# Nanobody replacements against a Geodermatophilus STAS domain protein

The target was a STAS domain-containing protein from Geodermatophilus, and the sequence used may be one domain of it. The site was a mostly helical surface, with acidic and basic side chains around a tryptophan.

Target sequence: MLHTHDRALVATLDRSAGTIRVSGHLTSLGADLVRGTADQLRSDGHLRVTLDVRGVRAADDEGWAVLRELHRDFRRDGGELLIRG

Starting nanobody (VHH) sequence: QVQLVESGGGLAKPGGSLRLSCVATGTILRNAILGWYRQAPGKDRELVAEIRRNRAPVYADSVKGRFTISRDDAKNAVYLQMSDLKSEDTAVYYCNIDGIQRIGGNVEFYDYWGQGTRVTVSS

Structure prediction before any mutation:
Amino acid sequence: MLHTHDRALVATLDRSAGTIRVSGHLTSLGADLVRGTADQLRSDGHLRVTLDVRGVRAADDEGWAVLRELHRDFRRDGGELLIRG
Amino acid sequence: QVQLVESGGGLAKPGGSLRLSCVATGTILRNAILGWYRQAPGKDRELVAEIRRNRAPVYADSVKGRFTISRDDAKNAVYLQMSDLKSEDTAVYYCNIDGIQRIGGNVEFYDYWGQGTRVTVSS
Repeated sequence: MLHTHDRALVATLDRSAGTIRVSGHLTSLGADLVRGTADQLRSDGHLRVTLDVRGVRAADDEGWAVLRELHRDFRRDGGELLIRG
Repeated sequence: QVQLVESGGGLAKPGGSLRLSCVATGTILRNAILGWYRQAPGKDRELVAEIRRNRAPVYADSVKGRFTISRDDAKNAVYLQMSDLKSEDTAVYYCNIDGIQRIGGNVEFYDYWGQGTRVTVSS
């Protein structure tokens, strides 16, 4: 059974491309996973990180707020977070 | 249509207090980064204070300890309590919301500004 995570966010990381693909529910917990993953890519030397959220089925206000904050934080630090919707 | 309505500006004496208010219609504030900026004549617009969802506010050094930003998500409002006002605080103050939303299957960032409220501090 591979569907027990349908209320959670699932992230797939392509380290060589600097891409994070996510699906599921973007809540504060899911957004924290995204933030940690993006920070890891930044520490690995990716100035530009692509976050693909086309697989997000639902998001709450906190999930959206974290994405906006993360985007601002990347720009403040001299990088870029490209969000594909 | 999004509208931001600022109020609370005016004349104050040095050492005085003012409370600025910004009320939004046509959008909600609770998932956005909210800010107050100011622009004095002949100067660039500068950040005064910024507040994020569930985060400690950030302040310009020149206003730390004197100004307090707060939010009221139920009233869709952001506030700036200004205390110990100085002549250097004279400026037009602008409310800003900086957010993200999904429209037509696409993720878009948005950035809305109020029209400004003037604060004048003079003896």

All structures and outcomes here were computed predictions, untested by experiment. Numbering runs sequentially along each chain and follows no antibody scheme.

## Glutamine 101 to lysine

Changing glutamine 101 to lysine in the binder's CDR3 gave a predicted loss. Gln101 had no steady contact with the target, yet the lysine design could not be placed with confidence. The contacts did not explain this, and the starting sequence remained the running best.

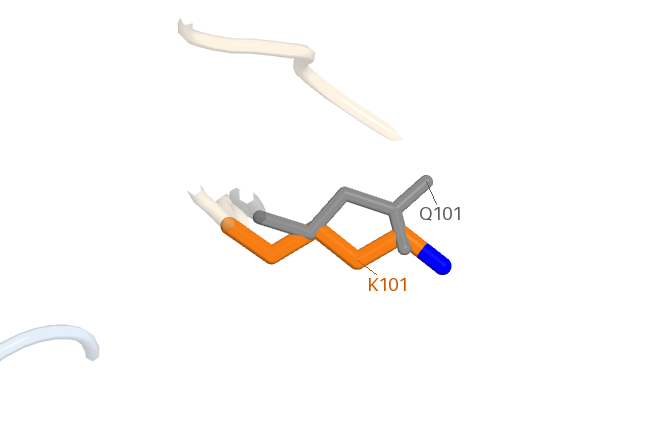
Glutamine 101 to lysine, with the old side chain in gray and the new in orange; target residues, otherwise blue, are too distant to appear. These views use one predicted model apiece and draw its polar contacts as dashes; a bond that most other predictions lack is treated as absent in the text.

## Asparagine 31 to isoleucine

The replacement of asparagine 31 with isoleucine in CDR1 left the ranking about level and was not kept. Asn31 had rested against the target's Asp61 and Trp64, whereas Ile31 made no lasting contact. New packing between binder Asp98 and target Arg68 may have offset the difference.

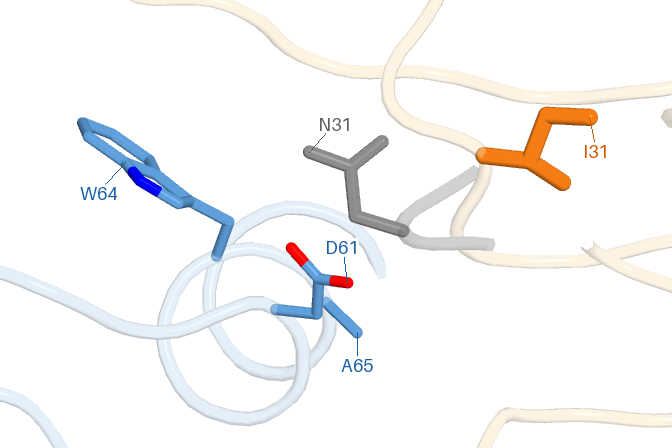
Asparagine 31 to isoleucine, beside target Asp61, Trp64 and Ala65.

## Arginine 53 to serine

With arginine 53 changed to serine in CDR2, the design was predicted to bind worse. Arg53 had lain against the target's Asp61 and Ala65, and the variant had no reliable pose. Serine probably lacked the reach and positive charge that suited this acidic stretch.

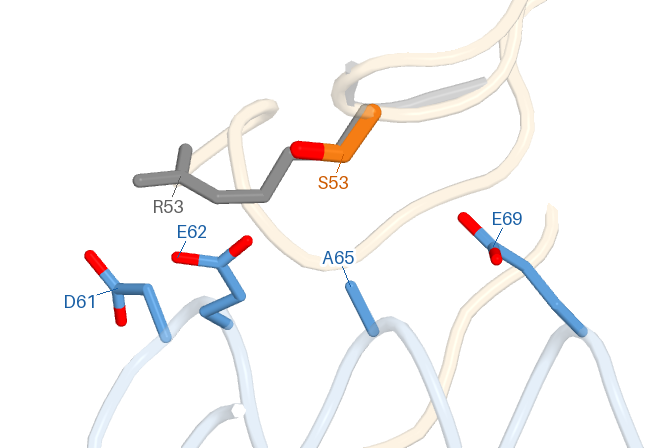
Arginine 53 to serine, laid onto the earlier design's pose, with target Asp61, Glu62, Ala65 and Glu69.

## Arginine 52 to lysine

The calculation disfavored arginine 52 to lysine in CDR2. Arg52 had packed against the target's Glu69 and formed a salt bridge with Asp73, despite the nearby positive charges of Arg72 and Arg76. Lysine preserved the charge but left the pose uncertain, suggesting that arginine's broad guanidinium group mattered.

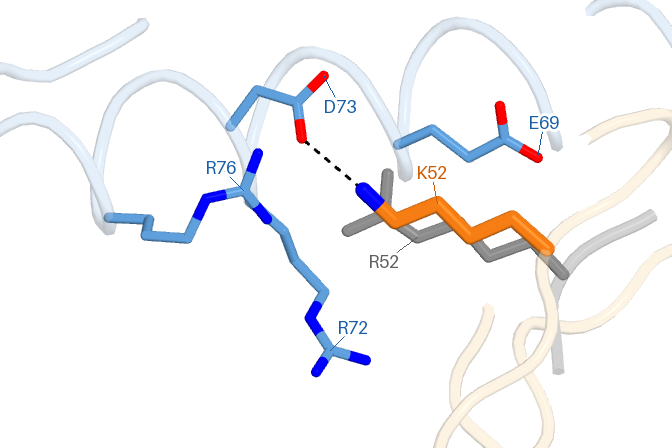
Arginine 52 to lysine, among target Glu69, Arg72, Asp73 and Arg76.

## Aspartate 98 to serine

The modelled interaction got weaker when aspartate 98 in CDR3 became serine. Asp98 had formed salt bridges with the target's Arg68 and Arg72. No dependable pose emerged with serine, plausibly because a neutral hydroxyl could not balance those charges.

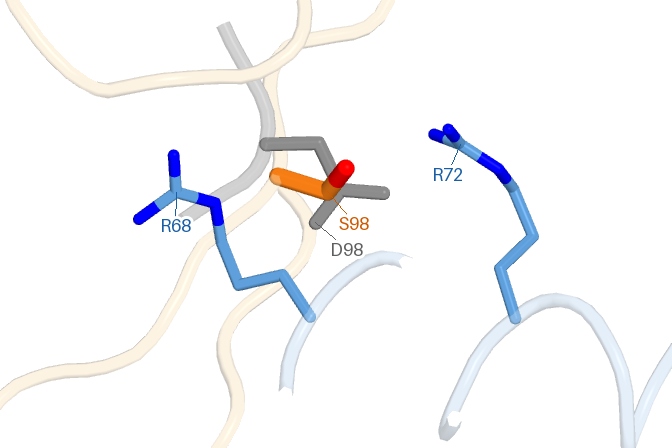
Aspartate 98 to serine, with target Arg68 and Arg72.

## Aspartate 98 to tyrosine

Aspartate 98 to tyrosine ranked lower than the running best, still the starting sequence. An aromatic ring can stack against arginine, but this design found no convincing placement. As with serine, the likely cost was the charge pairing with target Arg68 and Arg72.

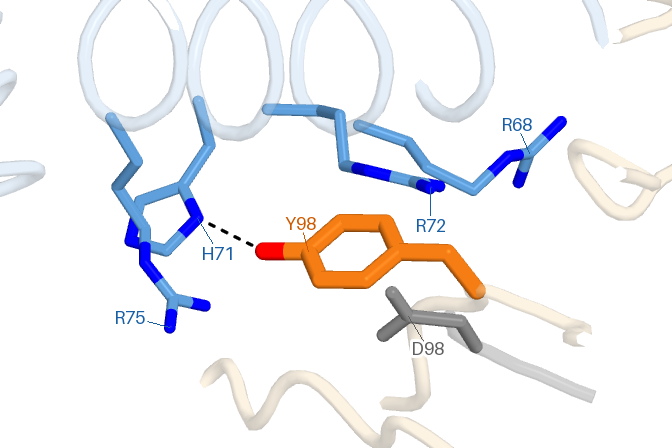
Aspartate 98 to tyrosine, near target Arg68, His71, Arg72 and Arg75.

## Phenylalanine 109 to tryptophan

A predicted loss followed phenylalanine 109 to tryptophan in CDR3. Phe109 had nestled against the target's Arg68, His71 and Ile83. The larger ring may have fitted that space poorly, though the pose was too uncertain to tell.

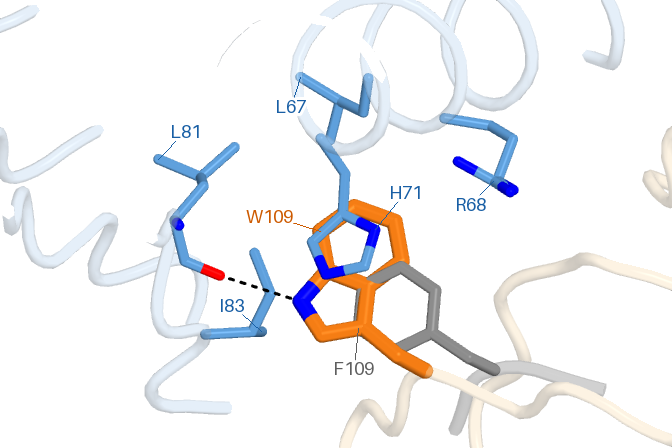
Phenylalanine 109 to tryptophan, with target Leu67, Arg68, His71, Leu81 and Ile83.

## Isoleucine 100 to phenylalanine

The design carrying isoleucine 100 to phenylalanine in CDR3 was predicted to bind worse. Ile100 had supplied a nonpolar surface against the target's Trp64 and Arg68. Phenylalanine gave no trustworthy pose, hinting that size and shape mattered as well as hydrophobicity.

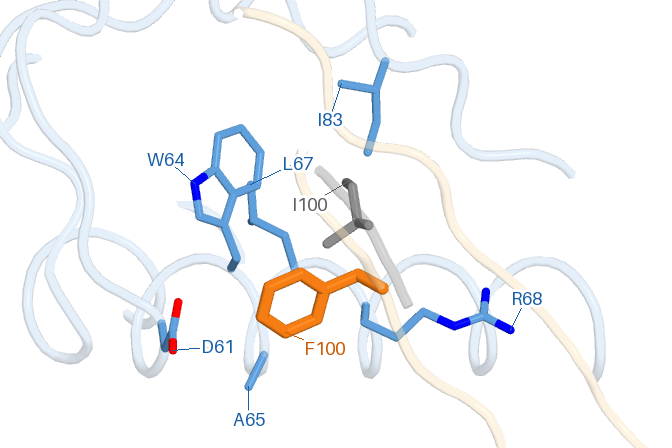
Isoleucine 100 to phenylalanine, with target residues including Trp64, Leu67 and Arg68.

## Asparagine 54 to tryptophan

Asparagine 54 to tryptophan in CDR2 was disfavored by the calculation. Asn54 had hydrogen-bonded to the target's Glu62, and the variant could not be positioned reliably. A bulky, largely nonpolar ring was probably a poor partner for that carboxylate.

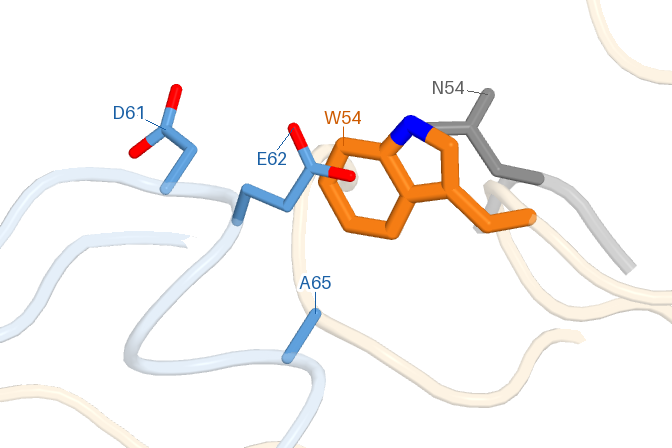
Asparagine 54 to tryptophan, laid onto the earlier design's pose, with target Asp61, Glu62 and Ala65.

## Asparagine 54 to arginine

Asparagine 54 to arginine gave a predicted gain and became the running best. The hydrogen bond to target Glu62 turned into a salt bridge. Binder Arg53 also gained a backbone hydrogen bond to target Glu69, and binder Ile100 reached target Leu67. A flexible, positive side chain apparently suited this acidic patch better than neutral asparagine or tryptophan.

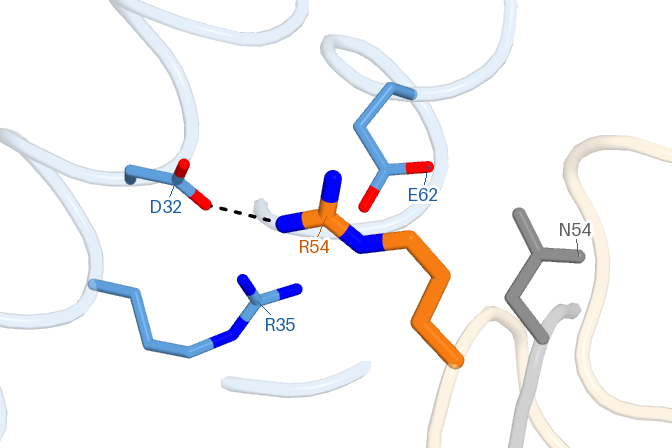
Asparagine 54 to arginine, with target Asp32, Arg35 and Glu62.

## Aspartate 98 to tyrosine, revisited

On the Arg54 design, aspartate 98 to tyrosine ranked far lower. The replacement removed the carboxylate bridging target Arg68 and Arg72, and the pose again became unreliable. The added salt bridge in CDR2 evidently could not compensate.

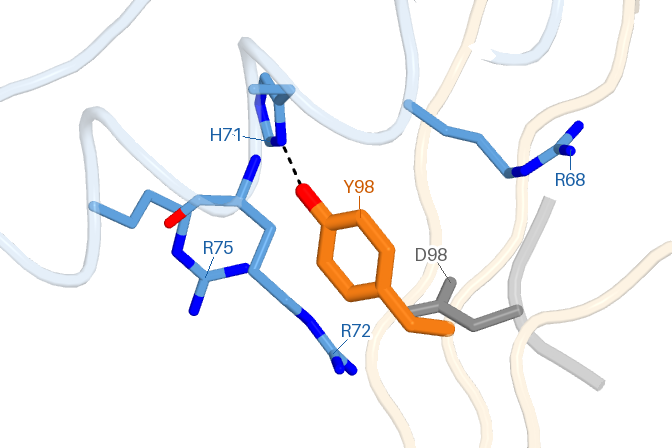
Aspartate 98 to tyrosine, beside target Arg68, His71, Arg72 and Arg75.

## Asparagine 31 to isoleucine, revisited

Asparagine 31 to isoleucine made little predicted difference to the Arg54 design and was not carried forward. Packing on target Asp61 and Trp64 again disappeared. So did binder Arg53's backbone hydrogen bond to target Glu69 and binder Val107's contact with target Gly85, suggesting that none of these was decisive.

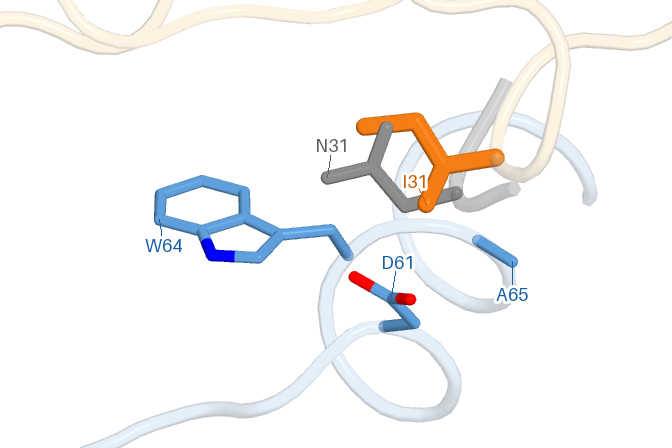
Asparagine 31 to isoleucine, near target Asp61, Trp64 and Ala65.

## Valine 58 to tyrosine

The modelled interaction was essentially unchanged by valine 58 to tyrosine in CDR2, so valine stayed. Neither side chain touched the target consistently, which fitted the neutral result.

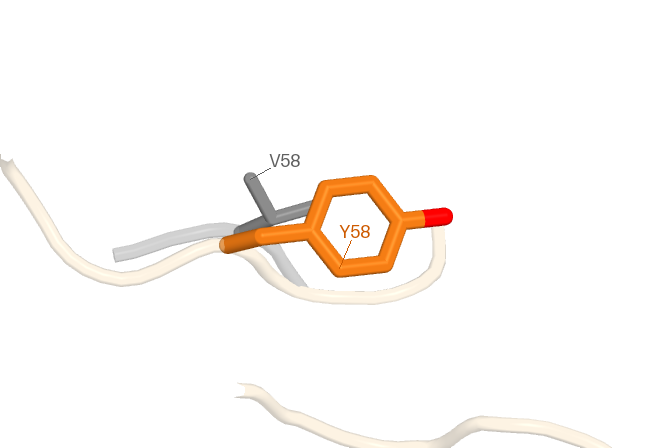
Valine 58 to tyrosine, with no target residue near enough to draw.

## Proline 57 to threonine

With proline 57 changed to threonine in CDR2, the design was predicted to bind far better and became the running best, retaining Arg54. Neither residue at position 57 made steady contact with the target, so the effect was probably indirect, perhaps through freeing the backbone from proline's ring.

Binder Glu50 gained a salt bridge to target Arg76, and binder Arg53 packed against target Glu62. Binder Arg52 replaced Arg55 as the like charge near target Arg35, while binder Arg102 lost its hydrogen bonds to the backbone of target Val53 and Val56.

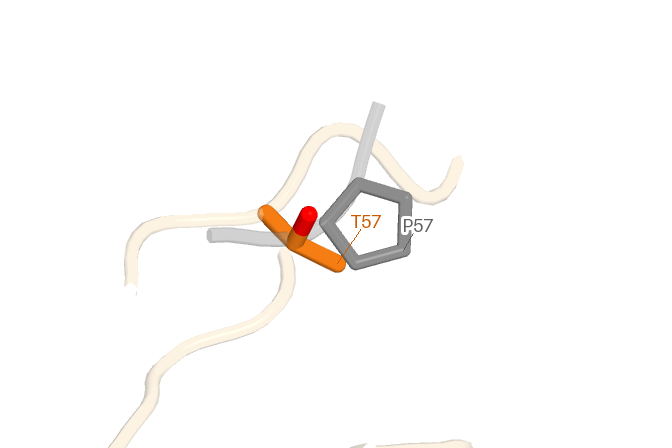
Proline 57 to threonine, with no target residue close enough to appear.

## Arginine 102 to serine

Arginine 102 to serine in CDR3 brought a large predicted loss against the new running best. Both side chains touched the target's Trp64, and binder Phe109 even gained contact with target Ile83. The contacts did not account for the drop.

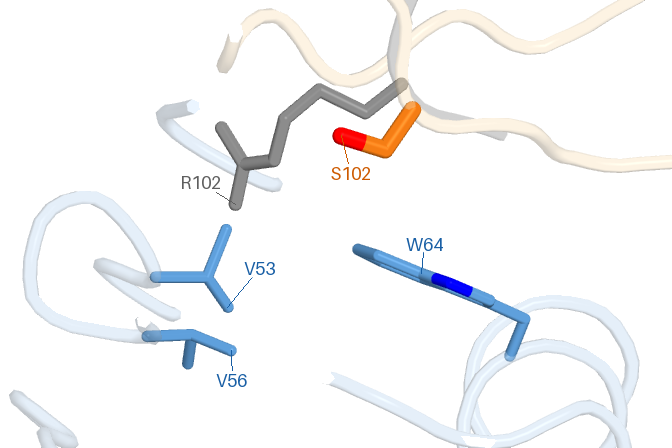
Arginine 102 to serine, with target Val53, Val56 and Trp64.

## Glutamate 50 to aspartate

The modelled interaction got much weaker with glutamate 50 to aspartate in CDR2. Glu50 had formed salt bridges with target Arg72 and Arg76, but aspartate, one carbon shorter, held only Arg72. Lost reach was the likely cause. It apparently outweighed the return of binder Arg102's hydrogen bonds to the target backbone, binder Phe109's contact with target Ile83, and the separation of binder Arg52 from target Arg35.

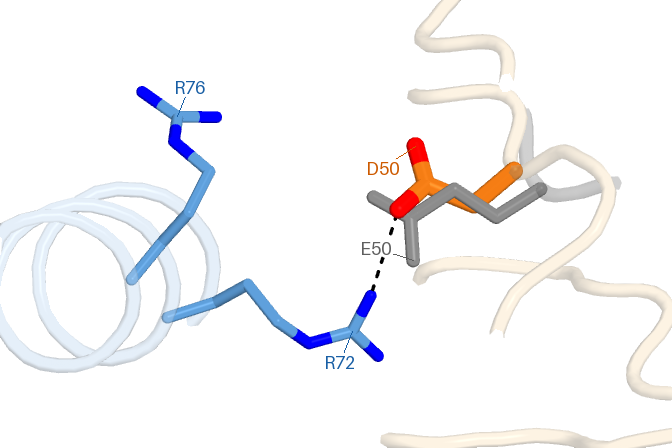
Glutamate 50 to aspartate, with target Arg72 and Arg76.

## Glycine 99 to proline

The calculation strongly disfavored glycine 99 to proline in CDR3. Gly99 had only grazed the target's Arg68, and the proline design had no credible placement. Proline's restricted backbone may have displaced the binder's neighbouring Asp98 and Ile100.

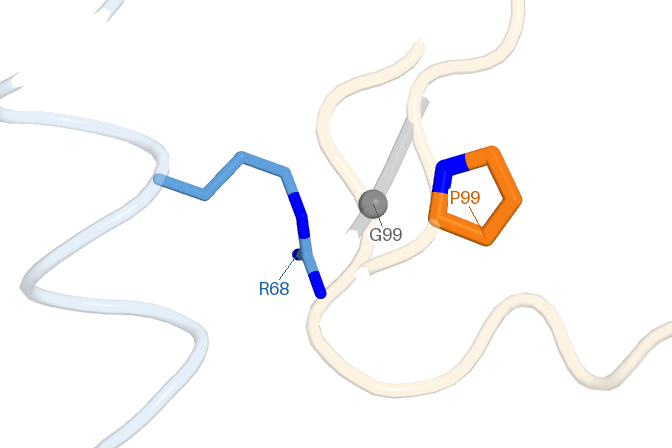
Glycine 99 to proline, beside target Arg68.

## Arginine 102 to isoleucine

Arginine 102 to isoleucine ranked lower, leaving the running best unchanged. Contact with target Trp64 persisted, while binder Val107 shifted from target Gly85 to Ile83. Since serine also kept the Trp64 contact, arginine's length or charge may have mattered, with isoleucine's bulk a partial substitute.

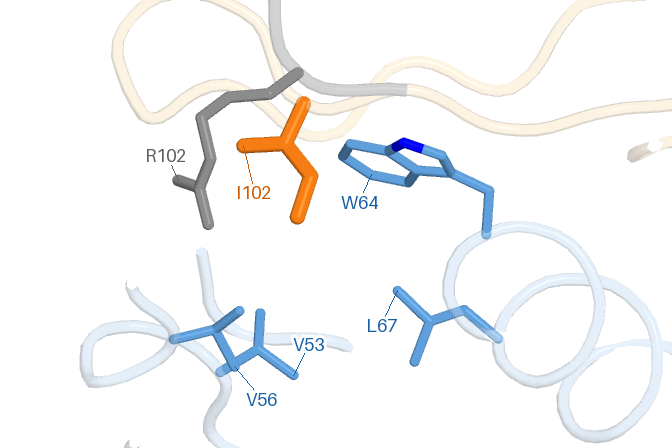
Arginine 102 to isoleucine, with target Val53, Val56, Trp64 and Leu67.

## The resulting design and what the predictions favored

The best design overall carried asparagine 54 to arginine and proline 57 to threonine. It ranked far higher than the start, and its predicted interface was moderately confident.

Final sequence: QVQLVESGGGLAKPGGSLRLSCVATGTILRNAILGWYRQAPGKDRELVAEIRRRRATVYADSVKGRFTISRDDAKNAVYLQMSDLKSEDTAVYYCNIDGIQRIGGNVEFYDYWGQGTRVTVSS

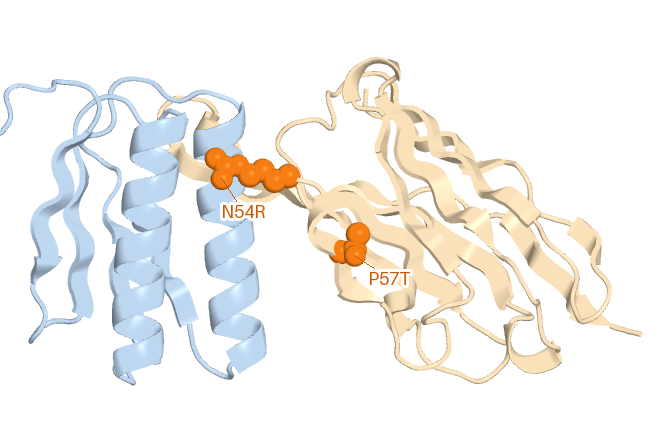
The whole final complex, with the target in pale blue, the binder in pale orange and the replaced side chains, Arg54 and Thr57, as orange spheres.

The predictions favored a binder that matched both charged parts of the site. Acidic Glu50 and Asp98 paired with the target's row of Arg68, Arg72 and Arg76, with glutamate's length preferred at 50. Arginines at binder positions 52, 53 and 54 faced the target's acids, Arg54 ultimately bridging both Asp32 and Glu62. Binder Arg30 and Ile33 also made contacts but were never varied.

Around the target's Trp64, Leu67 and His71, the calculation preferred the binder's Ile100 and Phe109 to larger aromatic replacements, and arginine at 102 to shorter residues. It also favored Thr57 and Gly99 over proline, probably for loop shape, while positions 31 and 58 tolerated the replacements tried. By these predictions, the changes to avoid were shortening or neutralizing the charged contacts, adding aromatic bulk at 54, 100 or 109, and placing proline at 57 or 99.